# Fitting a minibinder to a cobalamin biosynthesis protein

The surface we are covering is a patch of strands and loops, edged by helices, where the two ends of the target chain lie close together. It offers nonpolar side chains and exposed backbone. It belongs to a cobalamin biosynthesis protein from Clostridiaceae, possibly a single domain of it, and our binder is a helical protein of 94 residues.

Target sequence: MPKILILGIGCRKNTSVTAIKDGVTRVLKEHNISSLAIAGCASIDLKKEEKGLCEFARDTGVPFYTYPAEILAGIQGDFTSSSFVKQITGVDNVCERAALCCVKELGGGKLIIKKEAAAGVTVAAAVLDWKVMI

Starting binder: MEFDDLKFLKKALKIASDESKSFEEKQKNVLKQHEKDAEEFIEKLKKKGISEEKIKKVRKQLARMRKFLRKMTKQPKEFKAWLKRMIKEIKLAQ

Computed backbone of the complex, before any changes:
């Protein structure tokens, strides 16, 4: 059974679908993961109307999930952090938090790709707990 | 022994592609099909003497799969596309 992958994507306002696709392609290639494994993408509520993300989800044929900032801030996990980035942005690691939040709501899962920057976007990935193990 | 994901996914795609059924009927029938395949698999494990402790764990894993299916079937276009991608990926690995 292939991986069932949820992408967490962070991007600036008006980031093109081309940049998002390029960033996703680069990250998945580095990790030897097929784009066929993508089952959804996730971000923060502030990005729910971001055209590039909506177009990416539509073109990929997957749901686009978004979550309130307070939910993402409170989710438990081992997230990439930087004291410098926290000082500058005030909000860290939306992509990791959104990916993990999504797989937990879908039935359980874990991060397998920590935040990576590519083509002007940030990408993280979580896998759903699907496999039956004896 | 493994749960036969490819067999289930093919049945699910057939159900999801039946244009004579409503959205609600397709969703219900996908979940019922997984329940049927899951019980068939559990019965095979029992016949092989797998412990009740391990069977309880397997039932929990199968219930998580139905939780995902319950959510994904609410988005029928995306669910059908996902089924096609998963089947394609499994066949490419064979």
């Amino acid at each position: 059974m292939p991986k069932i992958l949820i992408l967490g994507i962070g991007c600036r306002k008006n980031t093109s679908v081309t940049a998002i696709k390029d960033g996703v392609t680069r990250v998945l290639k580095e990790h030897n993961i097929s784009s066929l494994a993508i089952a959804g993408c996730a971000s923060i509520d502030l990005k729910k109307e971001e055209k590039g993300l909506c177009e990416f989800a539509r073109d990929t044929g997957v749901p686009f999930y978004t979550y309130p900032a307070e939910i993402l801030a409170g989710i438990q996990g081992d997230f990439t952090s930087s004291s410098f980035v926290k000082q500058i942005t005030g909000v860290d690691n939306v992509c990791e938090r959104a990916a993990l939040c999504c797989v937990k709501e879908l039935g359980g899962g874990k991060l397998i790709i920590k935040k990576e920057a590519a083509a002007g976007v940030t990408v993280a990935a979580a896998v759903l707990d699907w496999k039956v193990m004896i | 022994m493994e749960f036969d994901d490819l067999k289930f996914l093919k049945k699910a795609l057939k159900i999801a592609s039946d244009e004579s059924k409503s959205f609600e009927e397709k969703q219900k029938n996908v979940l019922k099909q997984h329940e049927k395949d899951a019980e068939e698999f559990i019965e095979k494990l029992k016949k092989k003497g797998i412990s009740e402790e391990k069977i309880k764990k397997v039932r929990k894993q199968l219930a998580r799969m139905r939780k995902f299916l319950r959510k994904m079937t609410k988005q029928p276009k995306e669910f059908k596309a996902w089924l096609k991608r998963m089947i394609k990926e499994i066949k490419l690995a064979q």

Every structure and binding outcome here is computed, and none is measured. Each variant is built on the best design so far, which we call the baseline.

## The target's tail and the P63 patch

We begin in binder helix 3 with Q61->R. Relative to the baseline, it makes a far poorer predicted binder. The glutamine rests on target V132 and hydrogen bonds to the backbone of M133. Arginine keeps V132 but trades that bond for one to the K131 backbone and a salt bridge with D129. Meanwhile, binder D5 and L9 leave target M1. The new pairings apparently do not pay for the rearrangement.

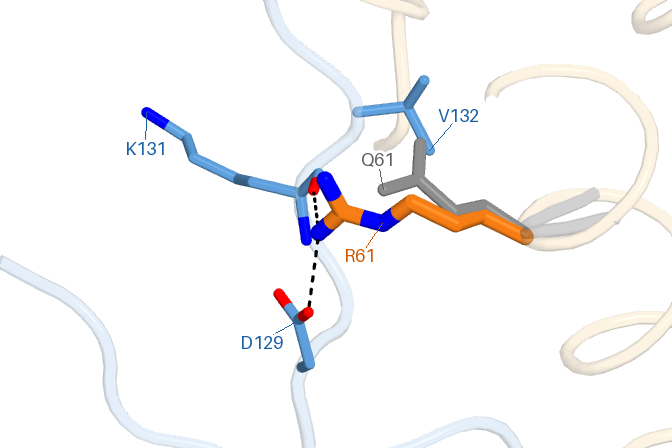
Q61->R by target D129, K131 and V132, with the old side chain in gray, the new in orange and the target in blue. Here and below, any dashes link polar atoms that lie close in one sampled model; only those that persist from model to model count as bonds in the text.

If we introduce Q75->F, in the loop after helix 3, binding is predicted to improve. Glutamine touches only target P63, while phenylalanine reaches both P63 and Y65. Proline and tyrosine rings are good partners for an aromatic side chain, which plausibly outweighs a few contacts lost along helix 4. F75 joins the baseline.

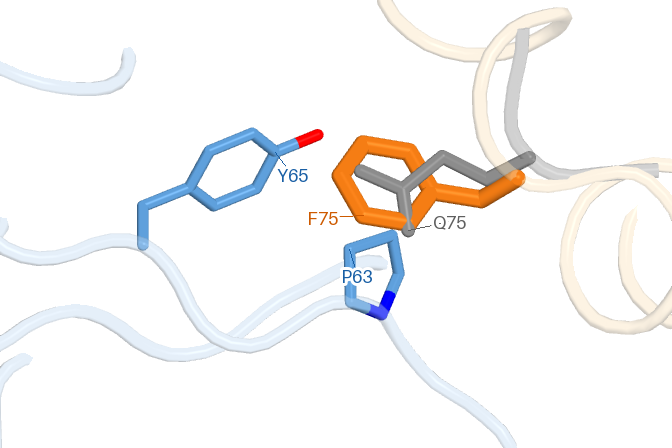
Q75->F beside target P63 and Y65.

## Around L106 and W130

We set F68->G + M86->G against the baseline, and its computed binding is far inferior. F68, in helix 3, nestles among target I4, L106, L128 and W130, and M86, in helix 4, covers target M1 and P2. With glycines, the model finds no reliable placement for the binder. Glycine removes nonpolar surface and loosens helices, but we cannot divide the blame between the two changes.

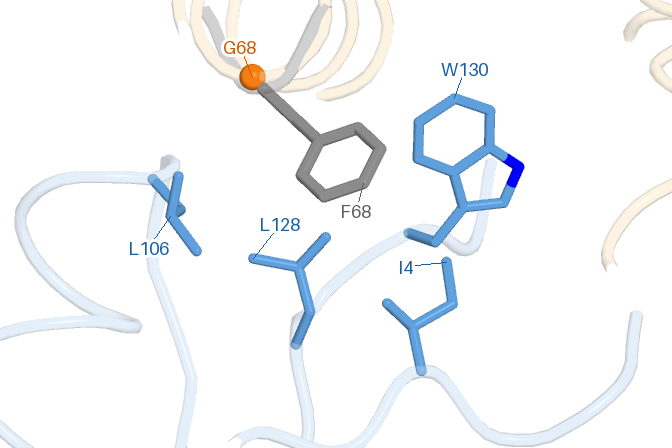
F68->G on the earlier pose, among target I4, L106, L128 and W130.

M86->R alone makes a much poorer predicted binder than the baseline. Methionine's contacts with target M1 and P2 give way to a complex the model cannot settle. A long, charged side chain seems hard to accommodate among its present neighbours.

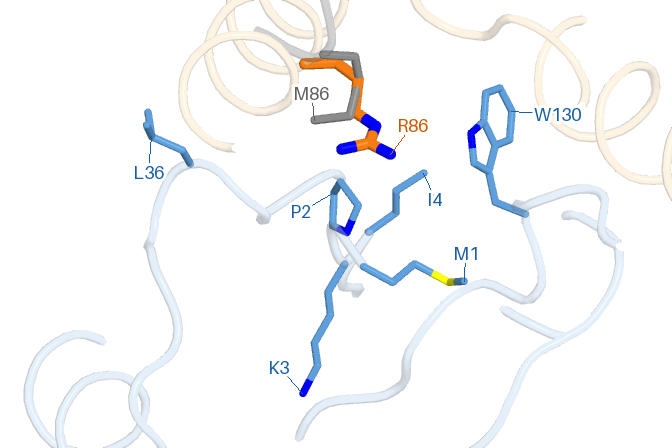
M86->R near target M1, P2, K3, I4, L36 and W130.

With R64->H + K67->D in helix 3, binding is expected to weaken sharply. R64 only grazes target L106, G107 and D129, and K67 lies along L106 and G107. The binder now shifts: H64 meets A39, P63, Y65 and L106, hydrogen bonding to Y65, while D67 has no lasting partner. Binder F68 also loses its backbone bond to L106, so the histidine's contacts come at the expense of the original fit.

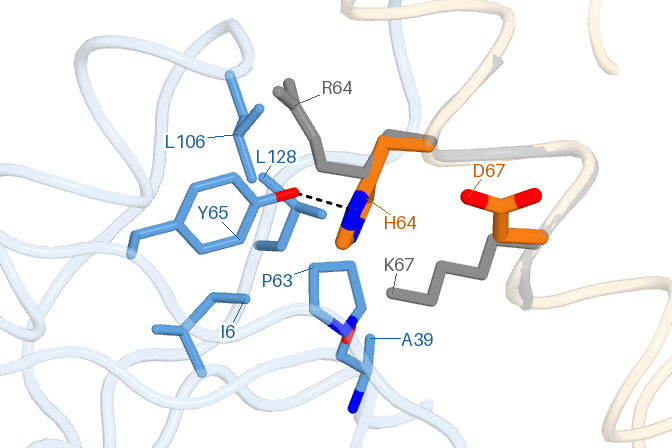
R64->H + K67->D, with target A39, P63, Y65 and L106 in the new pose.

K67->D by itself also proves far inferior to the baseline in the prediction. The short aspartate scarcely reaches target L106 and G107, where lysine's long chain rests. Its negative charge may also sit badly at the end of a target helix, where backbone carbonyls point outward. This change is damaging even without the histidine.

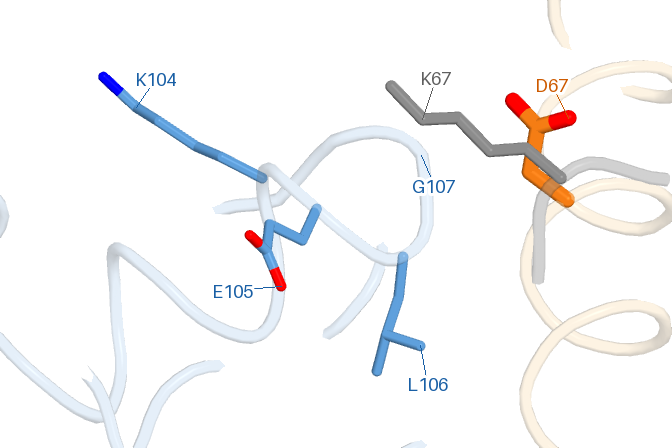
K67->D beside target K104, E105, L106 and G107.

## The binder's first residues and the target's chain ends

Relative to the baseline, F3->L + R64->K gives a far poorer predicted binder. F3, in the opening loop, leans on target V132, and R64 is at the fringe of the interface. Both changes look conservative, yet no dependable pose emerges. Losing the ring is a possible cause, though this pair cannot establish it.

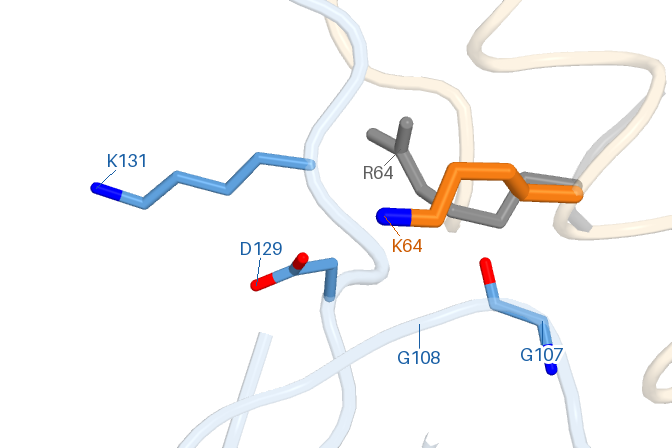
R64->K on the earlier pose, near target G107, G108, D129 and K131.

If D5->I goes into helix 1, predicted binding weakens greatly. Aspartate touches target M1 and hydrogen bonds to W130. Isoleucine touches both but cannot make that bond. Despite extra contacts elsewhere with the target's tail, this position seems to need a polar partner for the tryptophan.

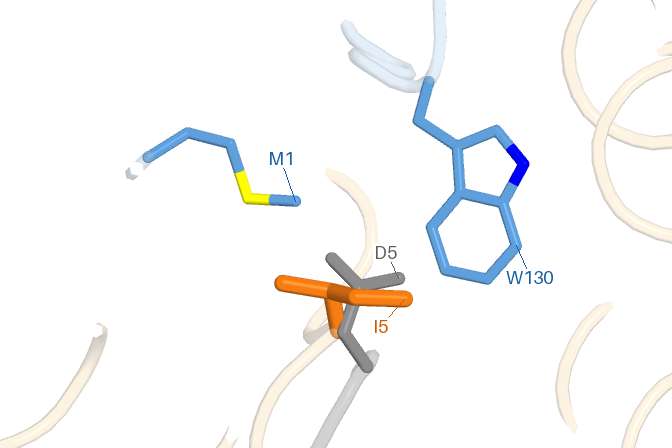
D5->I beside target M1 and W130.

Next comes K54->R in helix 3, and its modelled binding is inferior to the baseline's. Either side chain only brushes target I134. Binder L62 loses its contact with V132, but the local contacts offer no clear explanation.

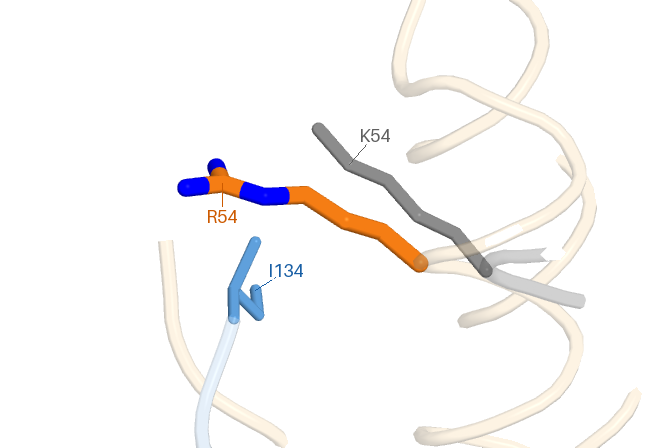
K54->R near target I134.

## Along helix 4

E89->Q makes a better predicted binder than the baseline. Glutamate touches only target P2, whereas glutamine also reaches L36 and A37 and hydrogen bonds to the backbone of K3. A neutral amide can donate a hydrogen bond and is easier to bury than a carboxylate, which may explain the gain. Elsewhere, binder M1 and E2 engage the target's tail, while Q61 loses its bond there. We carry Q89 forward.

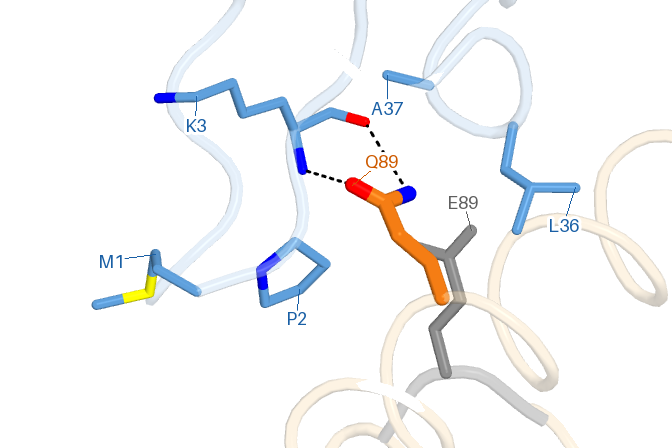
E89->Q among target M1, P2, K3, L36 and A37.

If we introduce K71->F + E78->M, binding is predicted to weaken. In helix 3, position 71 keeps target L106 and swaps E105 for Y65, while binder F75 loses Y65. In helix 4, methionine covers the same G61, V62 and P63 as glutamate. The two phenylalanines may compete for one tyrosine, but neither change is tested alone.

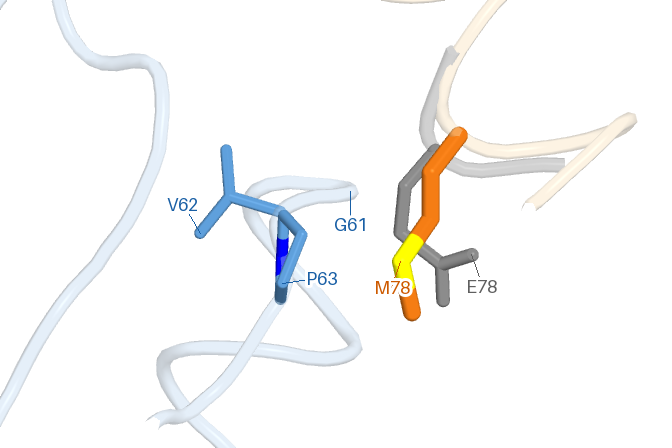
E78->M against target G61, V62 and P63.

Set against the baseline, W82->F is indistinguishable in computed binding. Tryptophan contacts target I4, A39 and W130, and the smaller ring keeps the first two. Binder Q61 regains its bond to the M133 backbone while a few other contacts go. Either aromatic seems adequate, and the baseline keeps W82 for now.

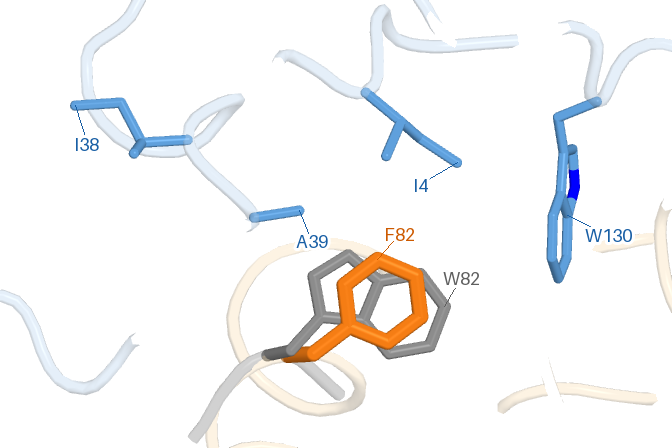
W82->F among target I4, I38, A39 and W130.

W82->F + M86->R gives a better predicted binder than the baseline. F82 touches target I4, A39 and W130, as tryptophan does. At 86, methionine lies against P2, I4 and W130, whereas arginine stays on I4 and hydrogen bonds to the P2 backbone.

Recall that F82 alone makes no difference, and that R86 fares very badly in the earlier design with W82 and E89. The smaller ring one helical turn away may give arginine room, although Q89 could also contribute. Both changes enter the baseline.

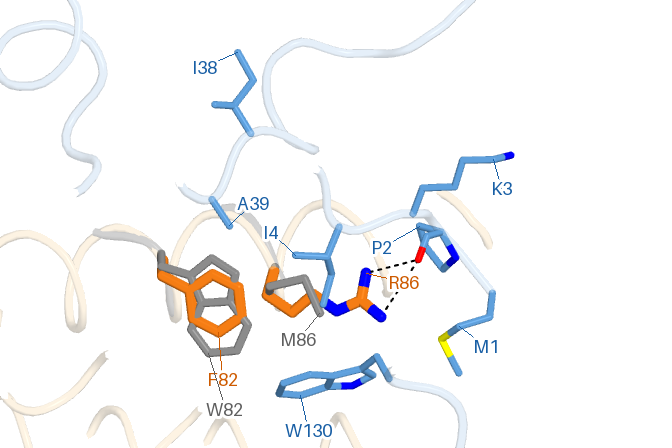
W82->F + M86->R with target P2, I4, A39 and W130.

## The chain ends and the rim

With F3->M, binding is expected to fall steeply. Binder F3 now both rests on target V132 and pairs with it backbone to backbone. Methionine hardly touches V132, and that bond goes. The rigid ring may hold the loop in place, which would also fit the earlier variant containing L3.

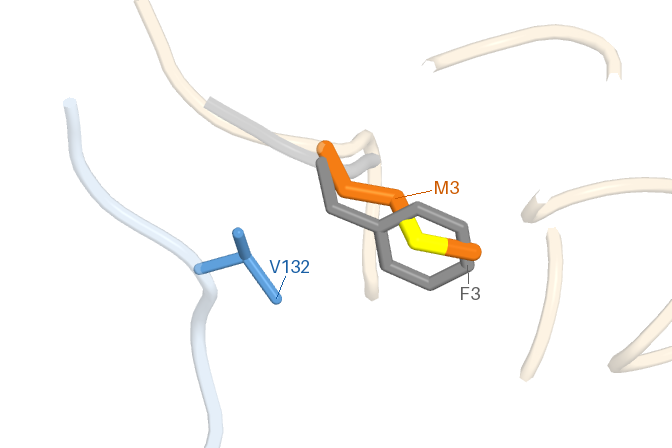
F3->M beside target V132, with the old binder laid onto the new pose.

We compare R86->E with the baseline, and its predicted binding is far inferior. Arginine's bond to the target P2 backbone and its contact with I4 give way to an uncertain pose. Glutamate cannot donate a hydrogen bond to a carbonyl, and it probably brings an unpartnered charge to a nonpolar spot.

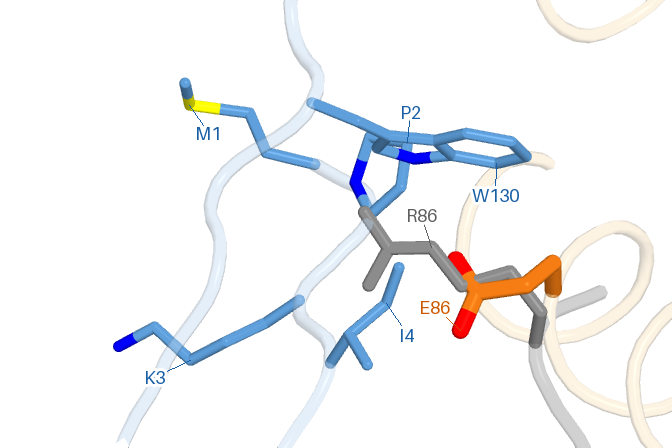
R86->E near target M1, P2, K3, I4 and W130.

Relative to the baseline, M1->G + F41->V makes a much poorer predicted binder. Binder M1 has a backbone bond to target I134, and F41, in helix 2, skims V132. The variant adopts a different pose, with G1 just grazing I134 and V41 out of steady contact. A floppier terminus or disturbed packing within the binder could be responsible.

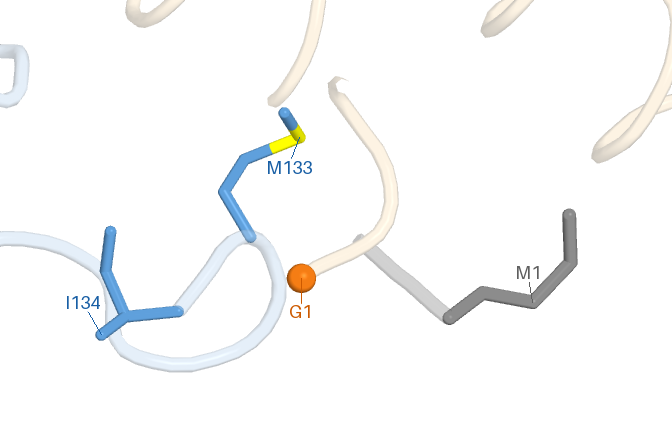
M1->G near target M133 and I134, with the old binder laid onto the new pose.

If K67->E is introduced, modelled binding weakens. Glutamate keeps target G107 but loses L106. Binder R64 gains a salt bridge with D129, and K71 a bond to the E105 backbone, without making up the difference. The penalty is smaller than aspartate's on an earlier baseline, consistent with both length and charge mattering.

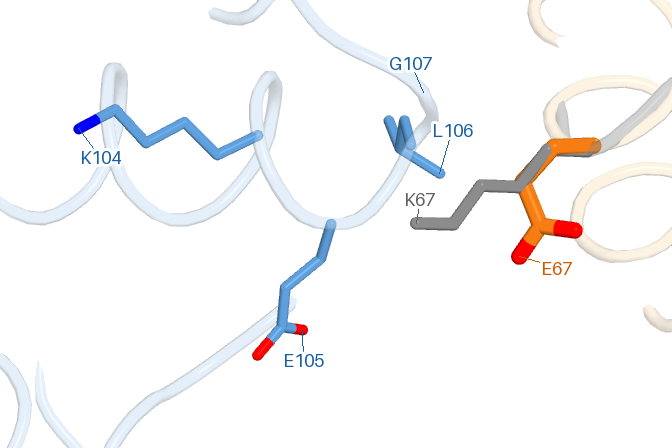
K67->E beside target K104, E105, L106 and G107.

Set against the baseline, V58->M in helix 3 is far inferior in predicted binding. Valine makes only glancing contact with target V132, M133 and I134, yet methionine leaves the model without a trustworthy pose. The longer side chain may crowd the tail or the binder's own core, but the contacts do not tell us.

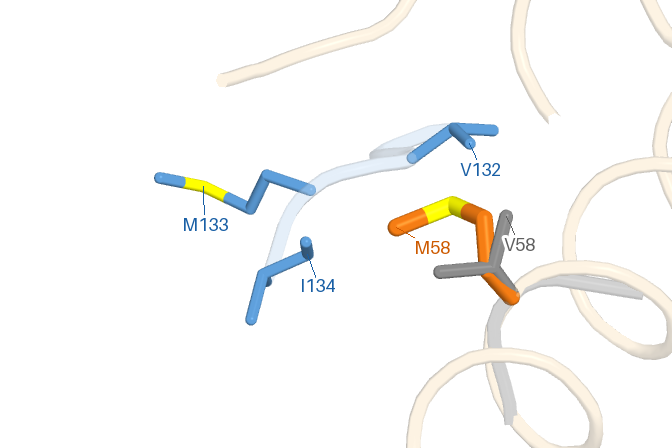
V58->M on the earlier pose, near target V132, M133 and I134.

## What this target wants

The best design carries Q75->F + W82->F + M86->R + E89->Q. It is predicted to bind far better than the starting binder, with a confidently modelled interface.

Final binder: MEFDDLKFLKKALKIASDESKSFEEKQKNVLKQHEKDAEEFIEKLKKKGISEEKIKKVRKQLARMRKFLRKMTKFPKEFKAFLKRRIKQIKLAQ

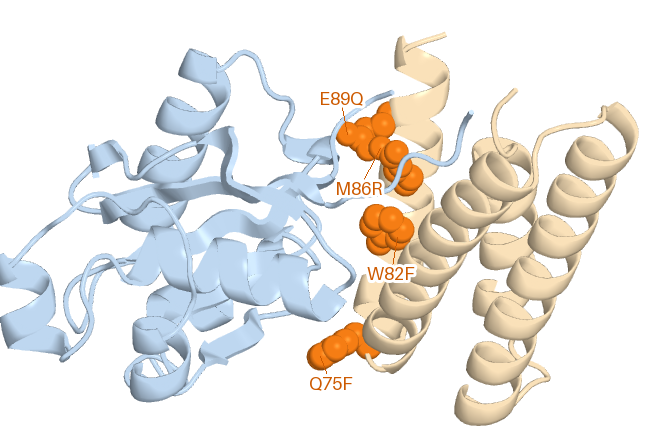
The final complex, with the target in pale blue, the binder in pale orange and the side chains that differ from the start as orange spheres.

The predictions favor an aromatic centre, with binder F68 against target L106, L128 and W130, and a ring at 82 against I4 and A39. They also favor F75 over P63 and Y65, and F3 beside V132, where the binder's opening loop pairs with the target's tail.

Around those rings, the models favor polar side chains with specific partners: binder D5 for target W130, Q61 for the M133 backbone, Q89 for the K3 backbone and R86 for the P2 backbone. That arginine helps only in the design that also has F82 and Q89. Along L106 and G107, lysine is preferred at 67.

The predictions argue against acidic residues at 67, 86 and 89, arginine at 54 or 61, and methionine at 3 or 58. Extra hydrophobicity is no general remedy, as I5 and the F71 and M78 pair show. What this surface favors in the models is close nonpolar packing, bordered by hydrogen bonds to its exposed backbone.